Fitting a helical minibinder to a VRR-NUC domain protein

The site on this target, a VRR-NUC domain-containing protein from Acinetobacter, posed a problem of mixed chemistry. Its helices and loops set greasy side chains, which favor burial, beside charged and polar ones, which need water or a partner. An 88-residue minibinder had to accommodate both.

Target sequence: MSNRFSRGSRWTQSDIDKAKKKQLPGQMNVTQFKKVTEKKLQETDIQKKLIEVLASTPYQGRFLVDFFYAVPNGGYRTKKTGKNLKAEGLKPGIPDIHCFIAKAPYHSLYIEMKTETGDLTDSQEIVIPMLREQGHKVVICRSVNSALTEIFKYLGISA

Starting binder sequence: MEKLLKKFKEFFEDLKKGLNPEEKEIFEAMEKGNFKAVEEDFKEFEKKGKLNDEIVEKILDFYKKKARKSKKIMVESDRESKEKKEEQ

In silico complex, binder last:
Amino acid sequence: MSNRFSRGSRWTQSDIDKAKKKQLPGQMNVTQFKKVTEKKLQETDIQKKLIEVLASTPYQGRFLVDFFYAVPNGGYRTKKTGKNLKAEGLKPGIPDIHCFIAKAPYHSLYIEMKTETGDLTDSQEIVIPMLREQGHKVVICRSVNSALTEIFKYLGISA
Amino acid sequence: MEKLLKKFKEFFEDLKKGLNPEEKEIFEAMEKGNFKAVEEDFKEFEKKGKLNDEIVEKILDFYKKKARKSKKIMVESDRESKEKKEEQ
């Protein structure tokens, strides 16, 4: 049984206490919290659609999706705290998707999916240059179609 | 078999109708990959002595369904992005 403000409420007492501080974190109110959460869900939706297209795209006797995987980089929906995830090796700032196909001069391709207005986080600004310095291609994409364009260019897939 | 392949080519021509230049470039690259995959599957079934018009049609339908899904996602994704920009 949940520790609830009222029966059937979507708000636990912990949720209400956080909202009563109303400045969580950095003065974020409920409206700002919903906006941040909605943006992250939109990025996840775009990523799912990209993966679905990759699952439908033949490549080398397989489908493209066989060469791609989602990189764990933390999120609100994990059951573990950020400290526990970092202790297990999770790296904040690593791009969302990794393609392990090598294409000279690059060792692999990383793809960061952002909404149209999403900015790079501080962690991403550190990790992305490190990946590039180690010979990986890193692209930041804001739509399914732009991601497909970058993937096809990297792989040499053309008409 | 020639009739089925002609319809398959026409299917891709129909799918390309109404695409913007970015979508068309992506889709034409996908189309080339689909034709290559179909050819590989035909060779595999022919090697096993199993290629006939029924199998040809099933193979082509498999790739048609995947291509329709990809087009729908690509077009819908682009339209949704433009609509959200208008709110900015």
């Amino acid at each position: 049984m949940s520790n609830r403000f009222s029966r059937g409420s979507r708000w636990t007492q912990s949720d209400i206490d956080k909202a009563k501080k109303k400045q969580l974190p950095g003065q974020m109110n409920v409206t700002q919290f919903k906006k941040v959460t909605e943006k992250k869900l939109q990025e996840t939706d775009i990523q799912k659609k990209l993966i679905e297209v990759l699952a439908s795209t033949p490549y080398q006797g397989r489908f493209l999706v066989d060469f791609f995987y989602a990189v764990p980089n933390g999120g609100y929906r994990t059951k573990k705290t950020g400290k526990n995830l970092k202790a297990e090796g999770l790296k904040p700032g690593i791009p969302d998707i990794h393609c392990f196909i090598a294409k000279a001069p690059y060792h692999s391709l990383y793809i960061e999916m952002k909404t149209e207005t999403g900015d790079l986080t501080d962690s991403q600004e550190i990790v992305i240059p490190m990946l590039r310095e180690q010979g990986h291609k890193v692209v930041i994409c804001r739509s399914v179609n732009s991601a497909l364009t970058e993937i096809f260019k990297y792989l040499g897939i053309s008409a | 078999m020639e009739k089925l392949l002609k319809k398959f080519k026409e299917f891709f021509e129909d799918l390309k109708k109404g695409l913007n230049p970015e979508e068309k470039e992506i889709f034409e690259a996908m189309e080339k990959g689909n034709f290559k995959a179909v050819e590989e599957d035909f060779k595999e079934f022919e090697k096993k002595g199993k290629l006939n018009d029924e199998i040809v049609e099933k193979i082509l339908d498999f790739y048609k369904k995947k291509a329709r899904k990809s087009k729908k996602i690509m077009v819908e994704s682009d339209r949704e992005s433009k609509e959200k920009k208008e709110e900015q």

Nothing here was measured: the structures and outcomes alike were computed predictions.

At the start, the binder's second helix lay against the target's Leu148, Phe152, Ile157 and Pro58. Its third helix ran past the target's Phe63, Val53 and Lys49 toward Glu116. Each step edited the working design, the best one so far, and was compared with it. Edited residues always belonged to the binder.

The first step put arginine in place of Glu40, and the prediction flagged no real change in affinity. On the second helix, the glutamate had only grazed the target's Gly61, whereas the longer arginine rested against it. That contact apparently added little, and the edit was set aside.

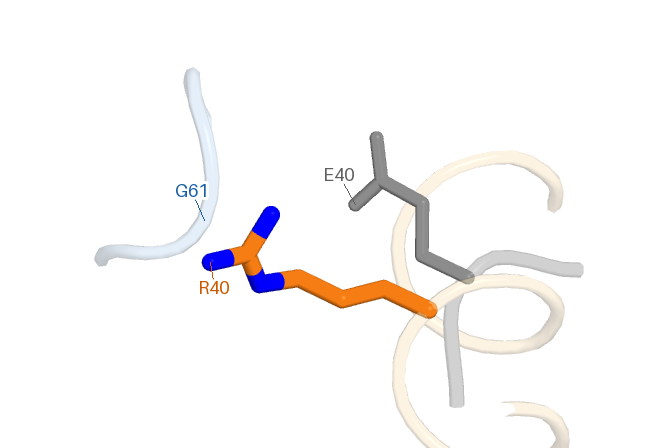
Arginine in place of Glu40 beside the target's Gly61, with the old side chain gray, the new one orange and target residues blue, as in all close-ups. Throughout, dashed lines are the polar contacts of just the one model drawn; the text counts only contacts that most of the models share.

Alanine in place of both Lys69 and Ile73 made the binder a far worse partner in the prediction, and both edits were dropped. On the third helix, Lys69 had leaned on the target's Glu52, and Ile73 on its Lys49, Glu52 and Val53. The variant had no reliable pose. Methyl groups probably could not cover that surface, though the step did not separate the two edits.

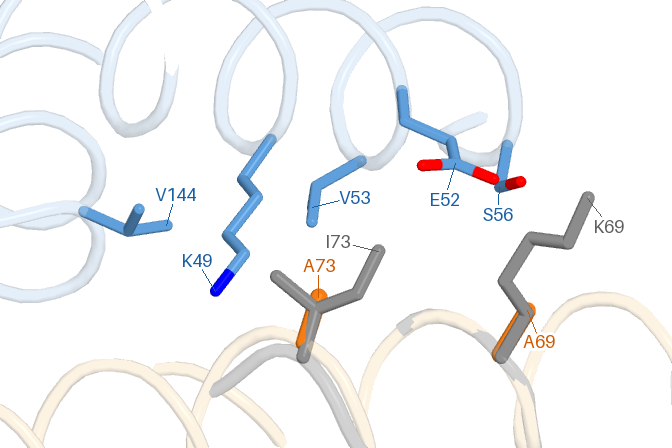
Alanine in place of Ile73 and Lys69, laid onto the earlier pose near the target's Lys49, Glu52 and Val53.

Next came glycine in place of Ser70 and serine in place of Lys84. Predicted binding was diminished, so neither stayed. Position 70 brushed the target's Val53 and Ser56 either way, while position 84 lost a faint touch on its Gln42. The binder's Asp78 gained a hydrogen bond to the target's Asn145, but the binder's Met30 left the target's Leu148. Glycine may have loosened the third helix; the contacts alone gave no clear cause.

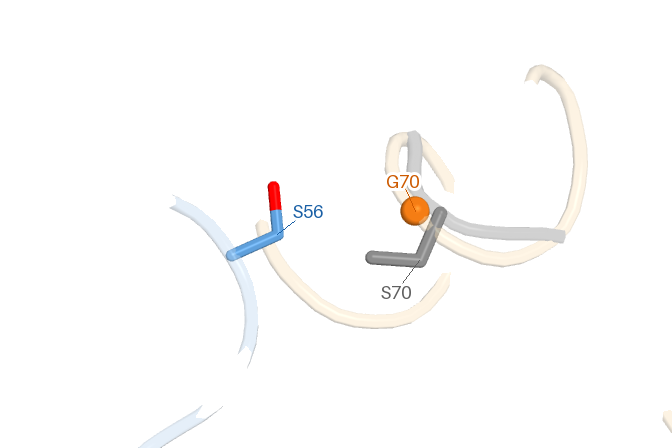
Glycine in place of Ser70, near the target's Ser56.

With threonine in place of Glu25, the binder appeared to match the working design in predicted binding. Neither side chain at this second-helix position held a lasting target contact. A salt bridge from the binder's Lys85 to the target's Glu116 disappeared at no evident cost. The edit was not kept.

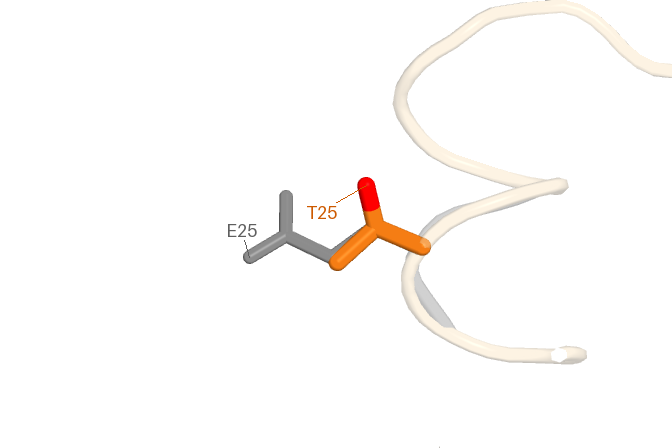
Threonine in place of Glu25, with no target residue close enough to draw.

Tyrosine in place of Ser81 had a favorable effect on predicted binding. The serine, late in the third helix, had scarcely reached the target's Glu116. Tyrosine hydrogen-bonded to it and lay against the target's Glu116, Arg142 and Ser143. A broad ring with a polar tip plausibly suited this polar patch, outweighing the loss of the binder's Met30 contact with Leu148 and its Lys85 salt bridge. Tyr81 joined the working design.

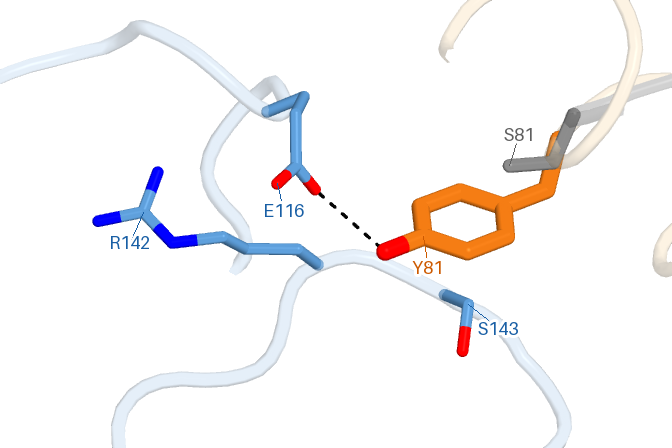
Tyrosine in place of Ser81, with the target's Glu116, Arg142 and Ser143.

Aspartate in place of Glu22 was flagged as probably neutral for predicted affinity. The glutamate had reached from the second helix to the target's Asn145, and aspartate, one carbon shorter, kept no steady contact. The binder's Met74 gained a backbone hydrogen bond to that asparagine, perhaps compensating. Glu22 stayed.

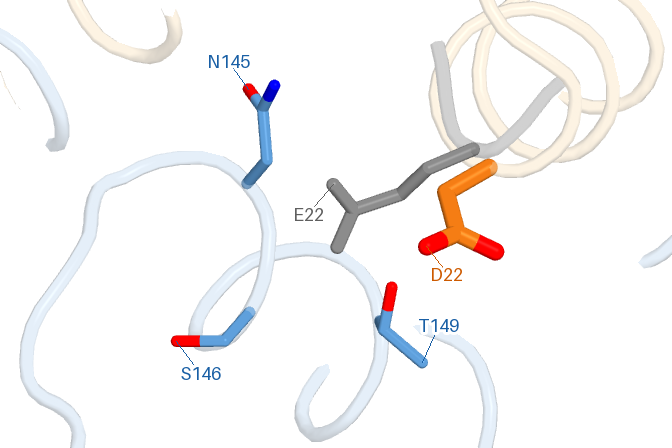
Aspartate in place of Glu22, near the target's Asn145, Ser146 and Thr149.

Valine in place of Ile26 made the modelled binding far worse. From the second helix, isoleucine had fitted against the target's Asn145, Leu148 and Phe152. Valine kept the last two but traded Asn145 for Thr149, and the binder's Tyr63 slipped off the target's Phe63. So large a penalty for one carbon suggested a closely fitted hydrophobic contact. Ile26 stayed.

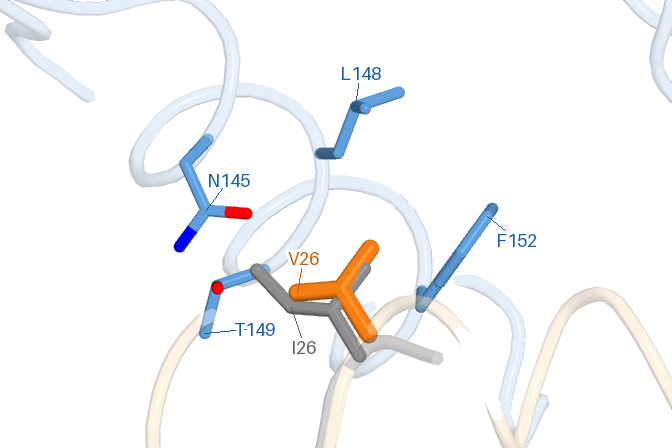
Valine in place of Ile26, with the target's Asn145, Leu148, Thr149 and Phe152.

The next step examined leucine in place of Gly33 together with arginine in place of Glu40. Predicted binding was enhanced, and both were carried forward. Glycine had hardly touched the target's Pro58, whereas leucine reached from the second helix into the hydrophobic cluster of its Tyr59, Phe152 and Ile157. Position 40 exchanged a salt bridge with the target's Arg10 for contact with its Gly61, and the binder's Lys32 gained a hydrogen bond to the target backbone at Ile157. Since arginine alone had been neutral, leucine was the likelier source of the gain, although that test had preceded Tyr81.

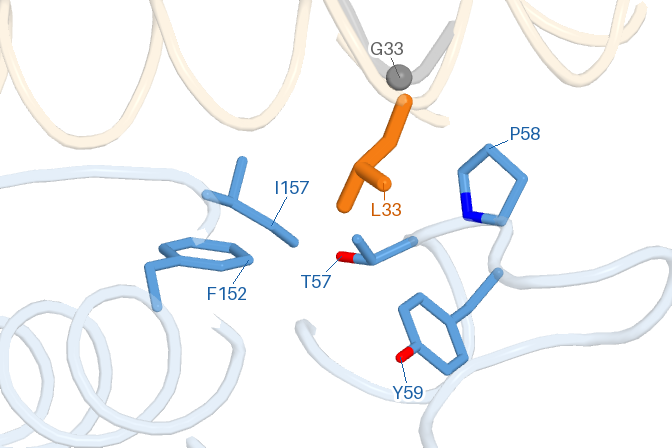
Leucine in place of Gly33, with the target's Pro58, Tyr59, Phe152 and Ile157.

With glutamate in place of Tyr63 and phenylalanine in place of Lys85, the binder was predicted to fall far short of the working design. These third-helix edits traded a ring on the target's Pro58 for a salt bridge to its Arg10, and gave up contact with its Glu116. The binder's Glu22 and Glu23 also lost their hydrogen bonds to the target's Thr149 and Asn145. An exposed salt bridge may have been a poor substitute for ring packing, but neither edit was isolated. Both were discarded.

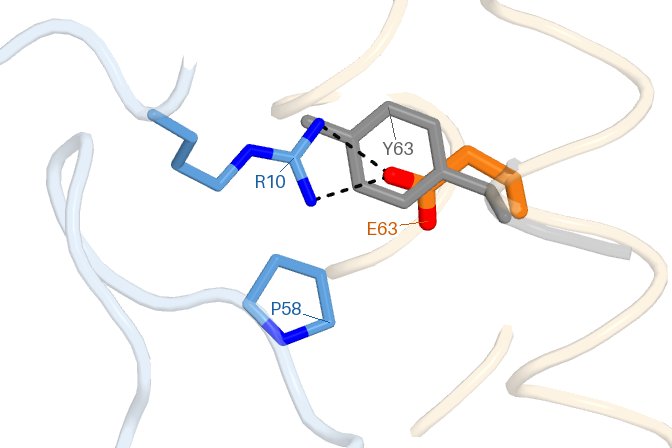
Glutamate in place of Tyr63, with the target's Arg10 and Pro58.

Glycine in place of Lys69, paired with histidine in place of Tyr81, was neutral for predicted binding and was not adopted. Histidine, another polar ring, preserved the hydrogen bond to the target's Glu116 and the contact with Ser143, though not Arg142. Lys69 by then only skimmed the target's Ser56, and glycine made no steady contact. That tolerance hinted that Ile73 had been the costlier loss in the alanine pair.

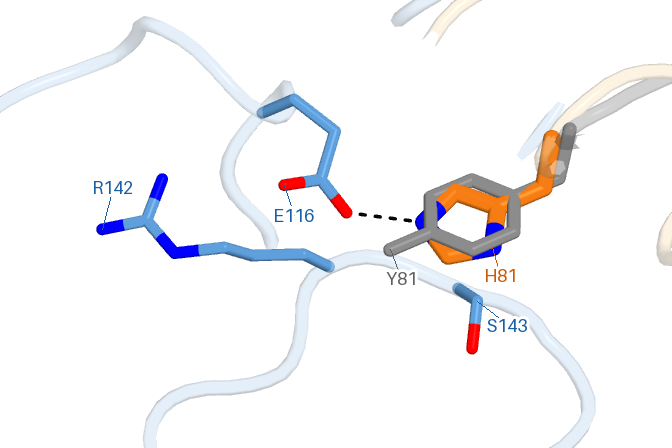
Histidine in place of Tyr81, with the target's Glu116, Arg142 and Ser143.

Tryptophan in place of Met74 drew a predicted loss of affinity and was rejected. Like methionine, it reached from the third helix to the target's Asn145 and Leu148, and it added Val53. Other contacts formed too, but the binder's Glu22 and Glu23 lost their hold on the target's Asn145 and Thr149. The rigid indole may have crowded a space that flexible methionine fitted, so touching more of the target did not help.

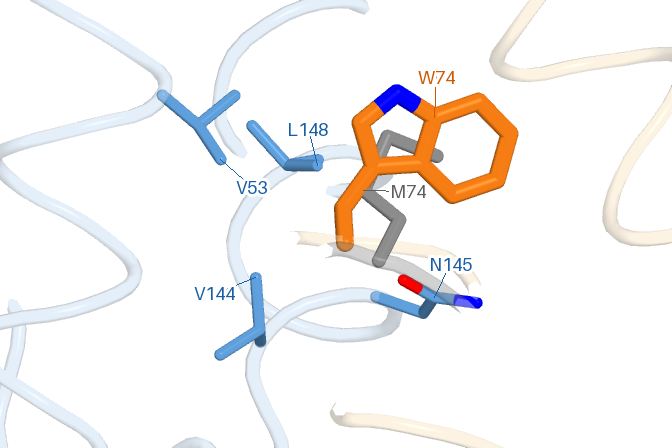
Tryptophan in place of Met74, with the target's Val53, Val144, Asn145 and Leu148.

Leucine in place of Gln88 made the binder hold the target no differently in the model. At the end of the chain, glutamine had brushed the target's Glu116 and Thr117, and leucine settled more fully against them. This polar loop probably offered a greasy side chain little reward, and Gln88 stayed.

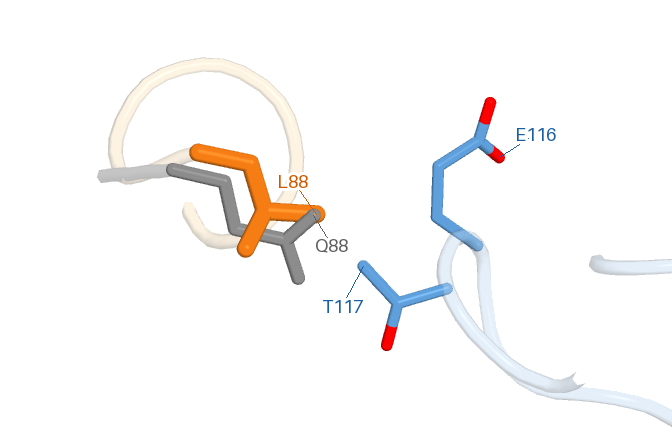
Leucine in place of Gln88, with the target's Glu116 and Thr117.

Serine in place of Asn34 was examined next, and predicted binding was unaffected. The asparagine on the second helix had rested on the target's Pro58, which serine only just reached. The binder's Ala37 and Tyr63 also covered that proline, perhaps making this contact dispensable. The edit was left out.

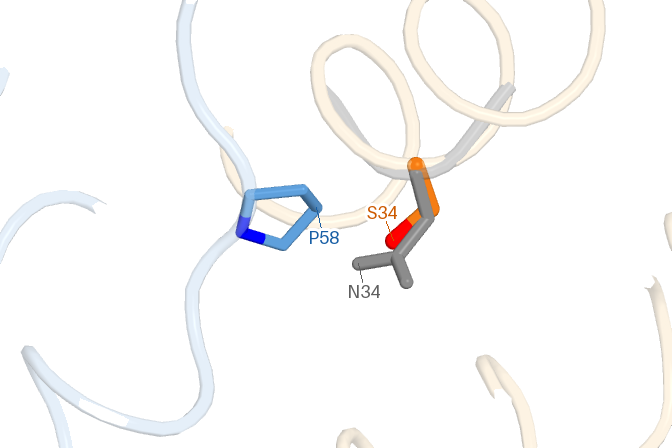
Serine in place of Asn34, beside the target's Pro58.

With leucine in place of Phe62, the binder was expected to bind about as well as the working design. The third-helix phenylalanine had lain against the target's Phe63, and leucine lost that contact. The binder's Tyr63 took up contact with the same ring, possibly making up the difference. Phe62 was retained.

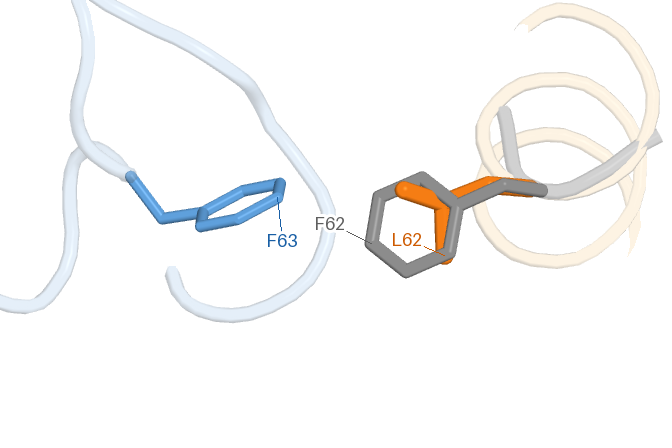
Leucine in place of Phe62, near the target's Phe63.

Tyrosine in place of Glu25, with glutamate in place of Ala29, had a neutral computed effect on binding. Tyrosine gave position 25 new contacts with the target's Thr149 and Phe152. Position 29 kept Phe152 but lost the target's Ile157, as did the binder's Lys32 and Leu33. Added ring packing may have offset a charge beside the hydrophobic cluster. Neither edit was kept.

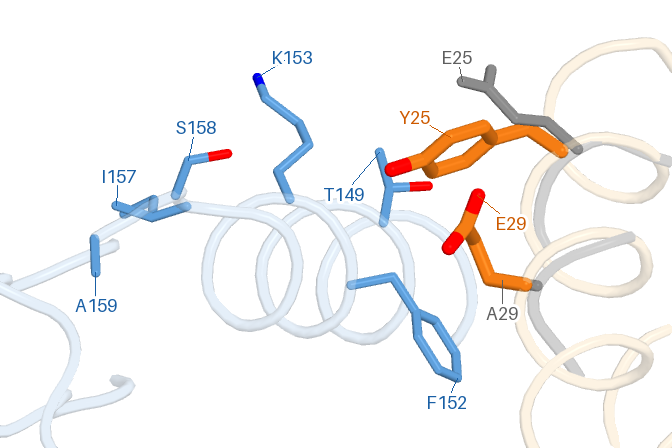
Glutamate in place of Ala29 and tyrosine in place of Glu25, near the target's Thr149, Phe152 and Ile157.

Threonine in place of Glu25, now tried with Leu33, Arg40 and Tyr81 present, again showed no predicted shift in affinity. Glutamate had no steady partner, and threonine merely grazed the target's Ser158, consistent with a position on the rim of the interface. The working design stood.

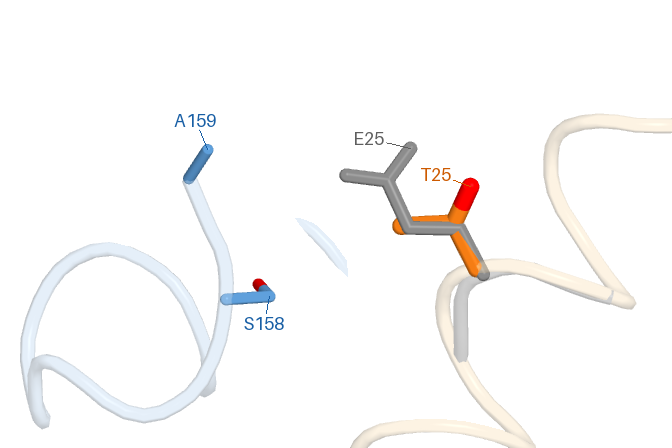
Threonine in place of Glu25, near the target's Ser158 and Ala159.

Arginine in place of both Met74 and Ser77 made predicted binding far worse, and the pair was dropped. Arg74 lay against the target's Val53 and Leu148, with a backbone hydrogen bond to Asn145, while position 77 lost the target's Val144. As with tryptophan at 74, the binder's Glu22 and Glu23 lost their hydrogen bonds. Bulky, charged side chains probably suited this largely nonpolar stretch poorly, though their separate costs were unknown.

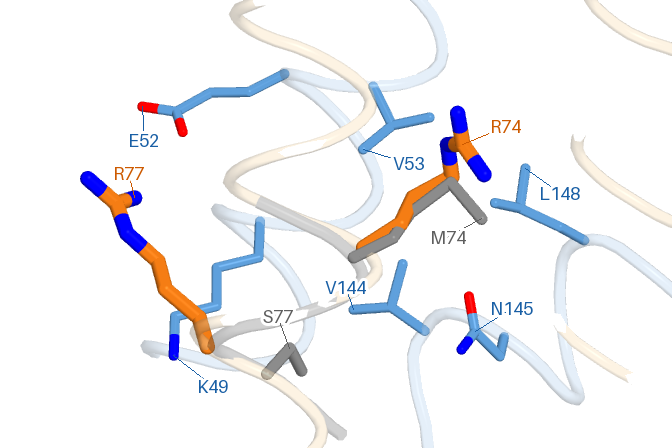
Arginine in place of Met74 and Ser77, near the target's Val53, Val144, Asn145 and Leu148.

Arginine in place of Lys32 was examined, and modelled binding was essentially unchanged. Both long side chains hydrogen-bonded from the second helix to the target backbone at Ile157, so either donor seemed adequate. The binder's Leu33 lost contact with the target's Phe152 without evident penalty. Lys32 stayed.

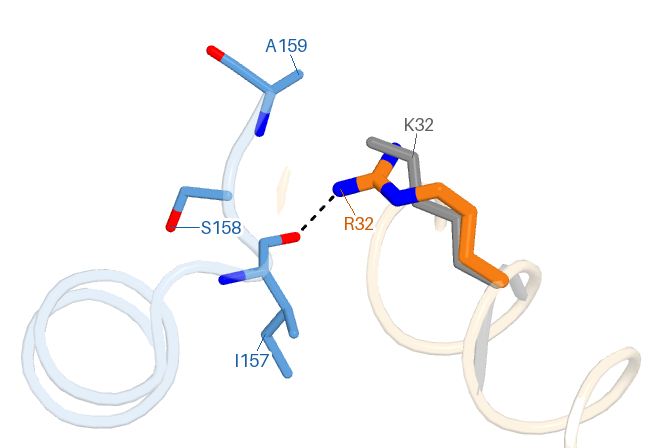
Arginine in place of Lys32, with the target's Ile157, Ser158 and Ala159.

The best design overall carried leucine in place of Gly33, arginine in place of Glu40 and tyrosine in place of Ser81. It was predicted to bind far better than the starting design, with a confidently modelled interface.

Final binder sequence: MEKLLKKFKEFFEDLKKGLNPEEKEIFEAMEKLNFKAVERDFKEFEKKGKLNDEIVEKILDFYKKKARKSKKIMVESDREYKEKKEEQ

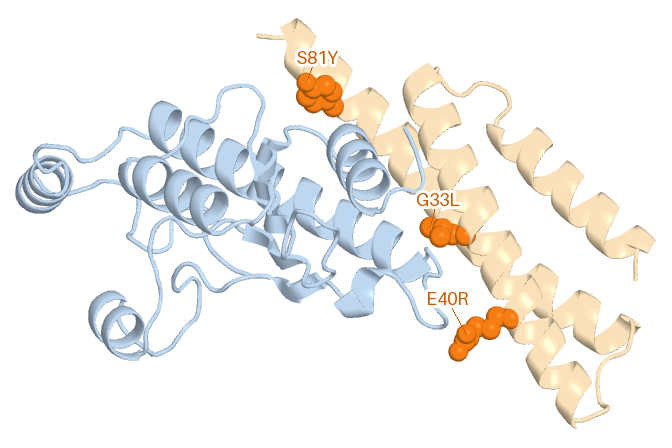
The whole final complex, with the target pale blue, the binder pale orange and side chains that differ from the start as orange spheres.

The predictions favored well-fitted hydrophobic side chains at the center of this site: isoleucine at binder position 26 against the target's Leu148 and Phe152, leucine at 33 against its Tyr59, Phe152 and Ile157, and methionine at 74 beside its Asn145 and Leu148. Paired edits also argued, less directly, for keeping the binder's Ile73 on the target's Val53, its Tyr63 on Pro58 and its small Ser77 by Val144. Toward the target's Glu116, they favored a ring able to hydrogen-bond at position 81, tyrosine or perhaps histidine.

Binder positions 22, 25, 32, 34, 40, 62 and 88 tolerated the substitutions tried, with little predicted gain. The predictions counseled against shortening Ile26, stripping Lys69 and Ile73 together, pairing glycine at 70 with serine at 84, or pairing glutamate at 63 with phenylalanine at 85. They also disfavored crowding the surface around the target's Val144 and Leu148, whether with tryptophan at binder position 74 or with arginines at 74 and 77.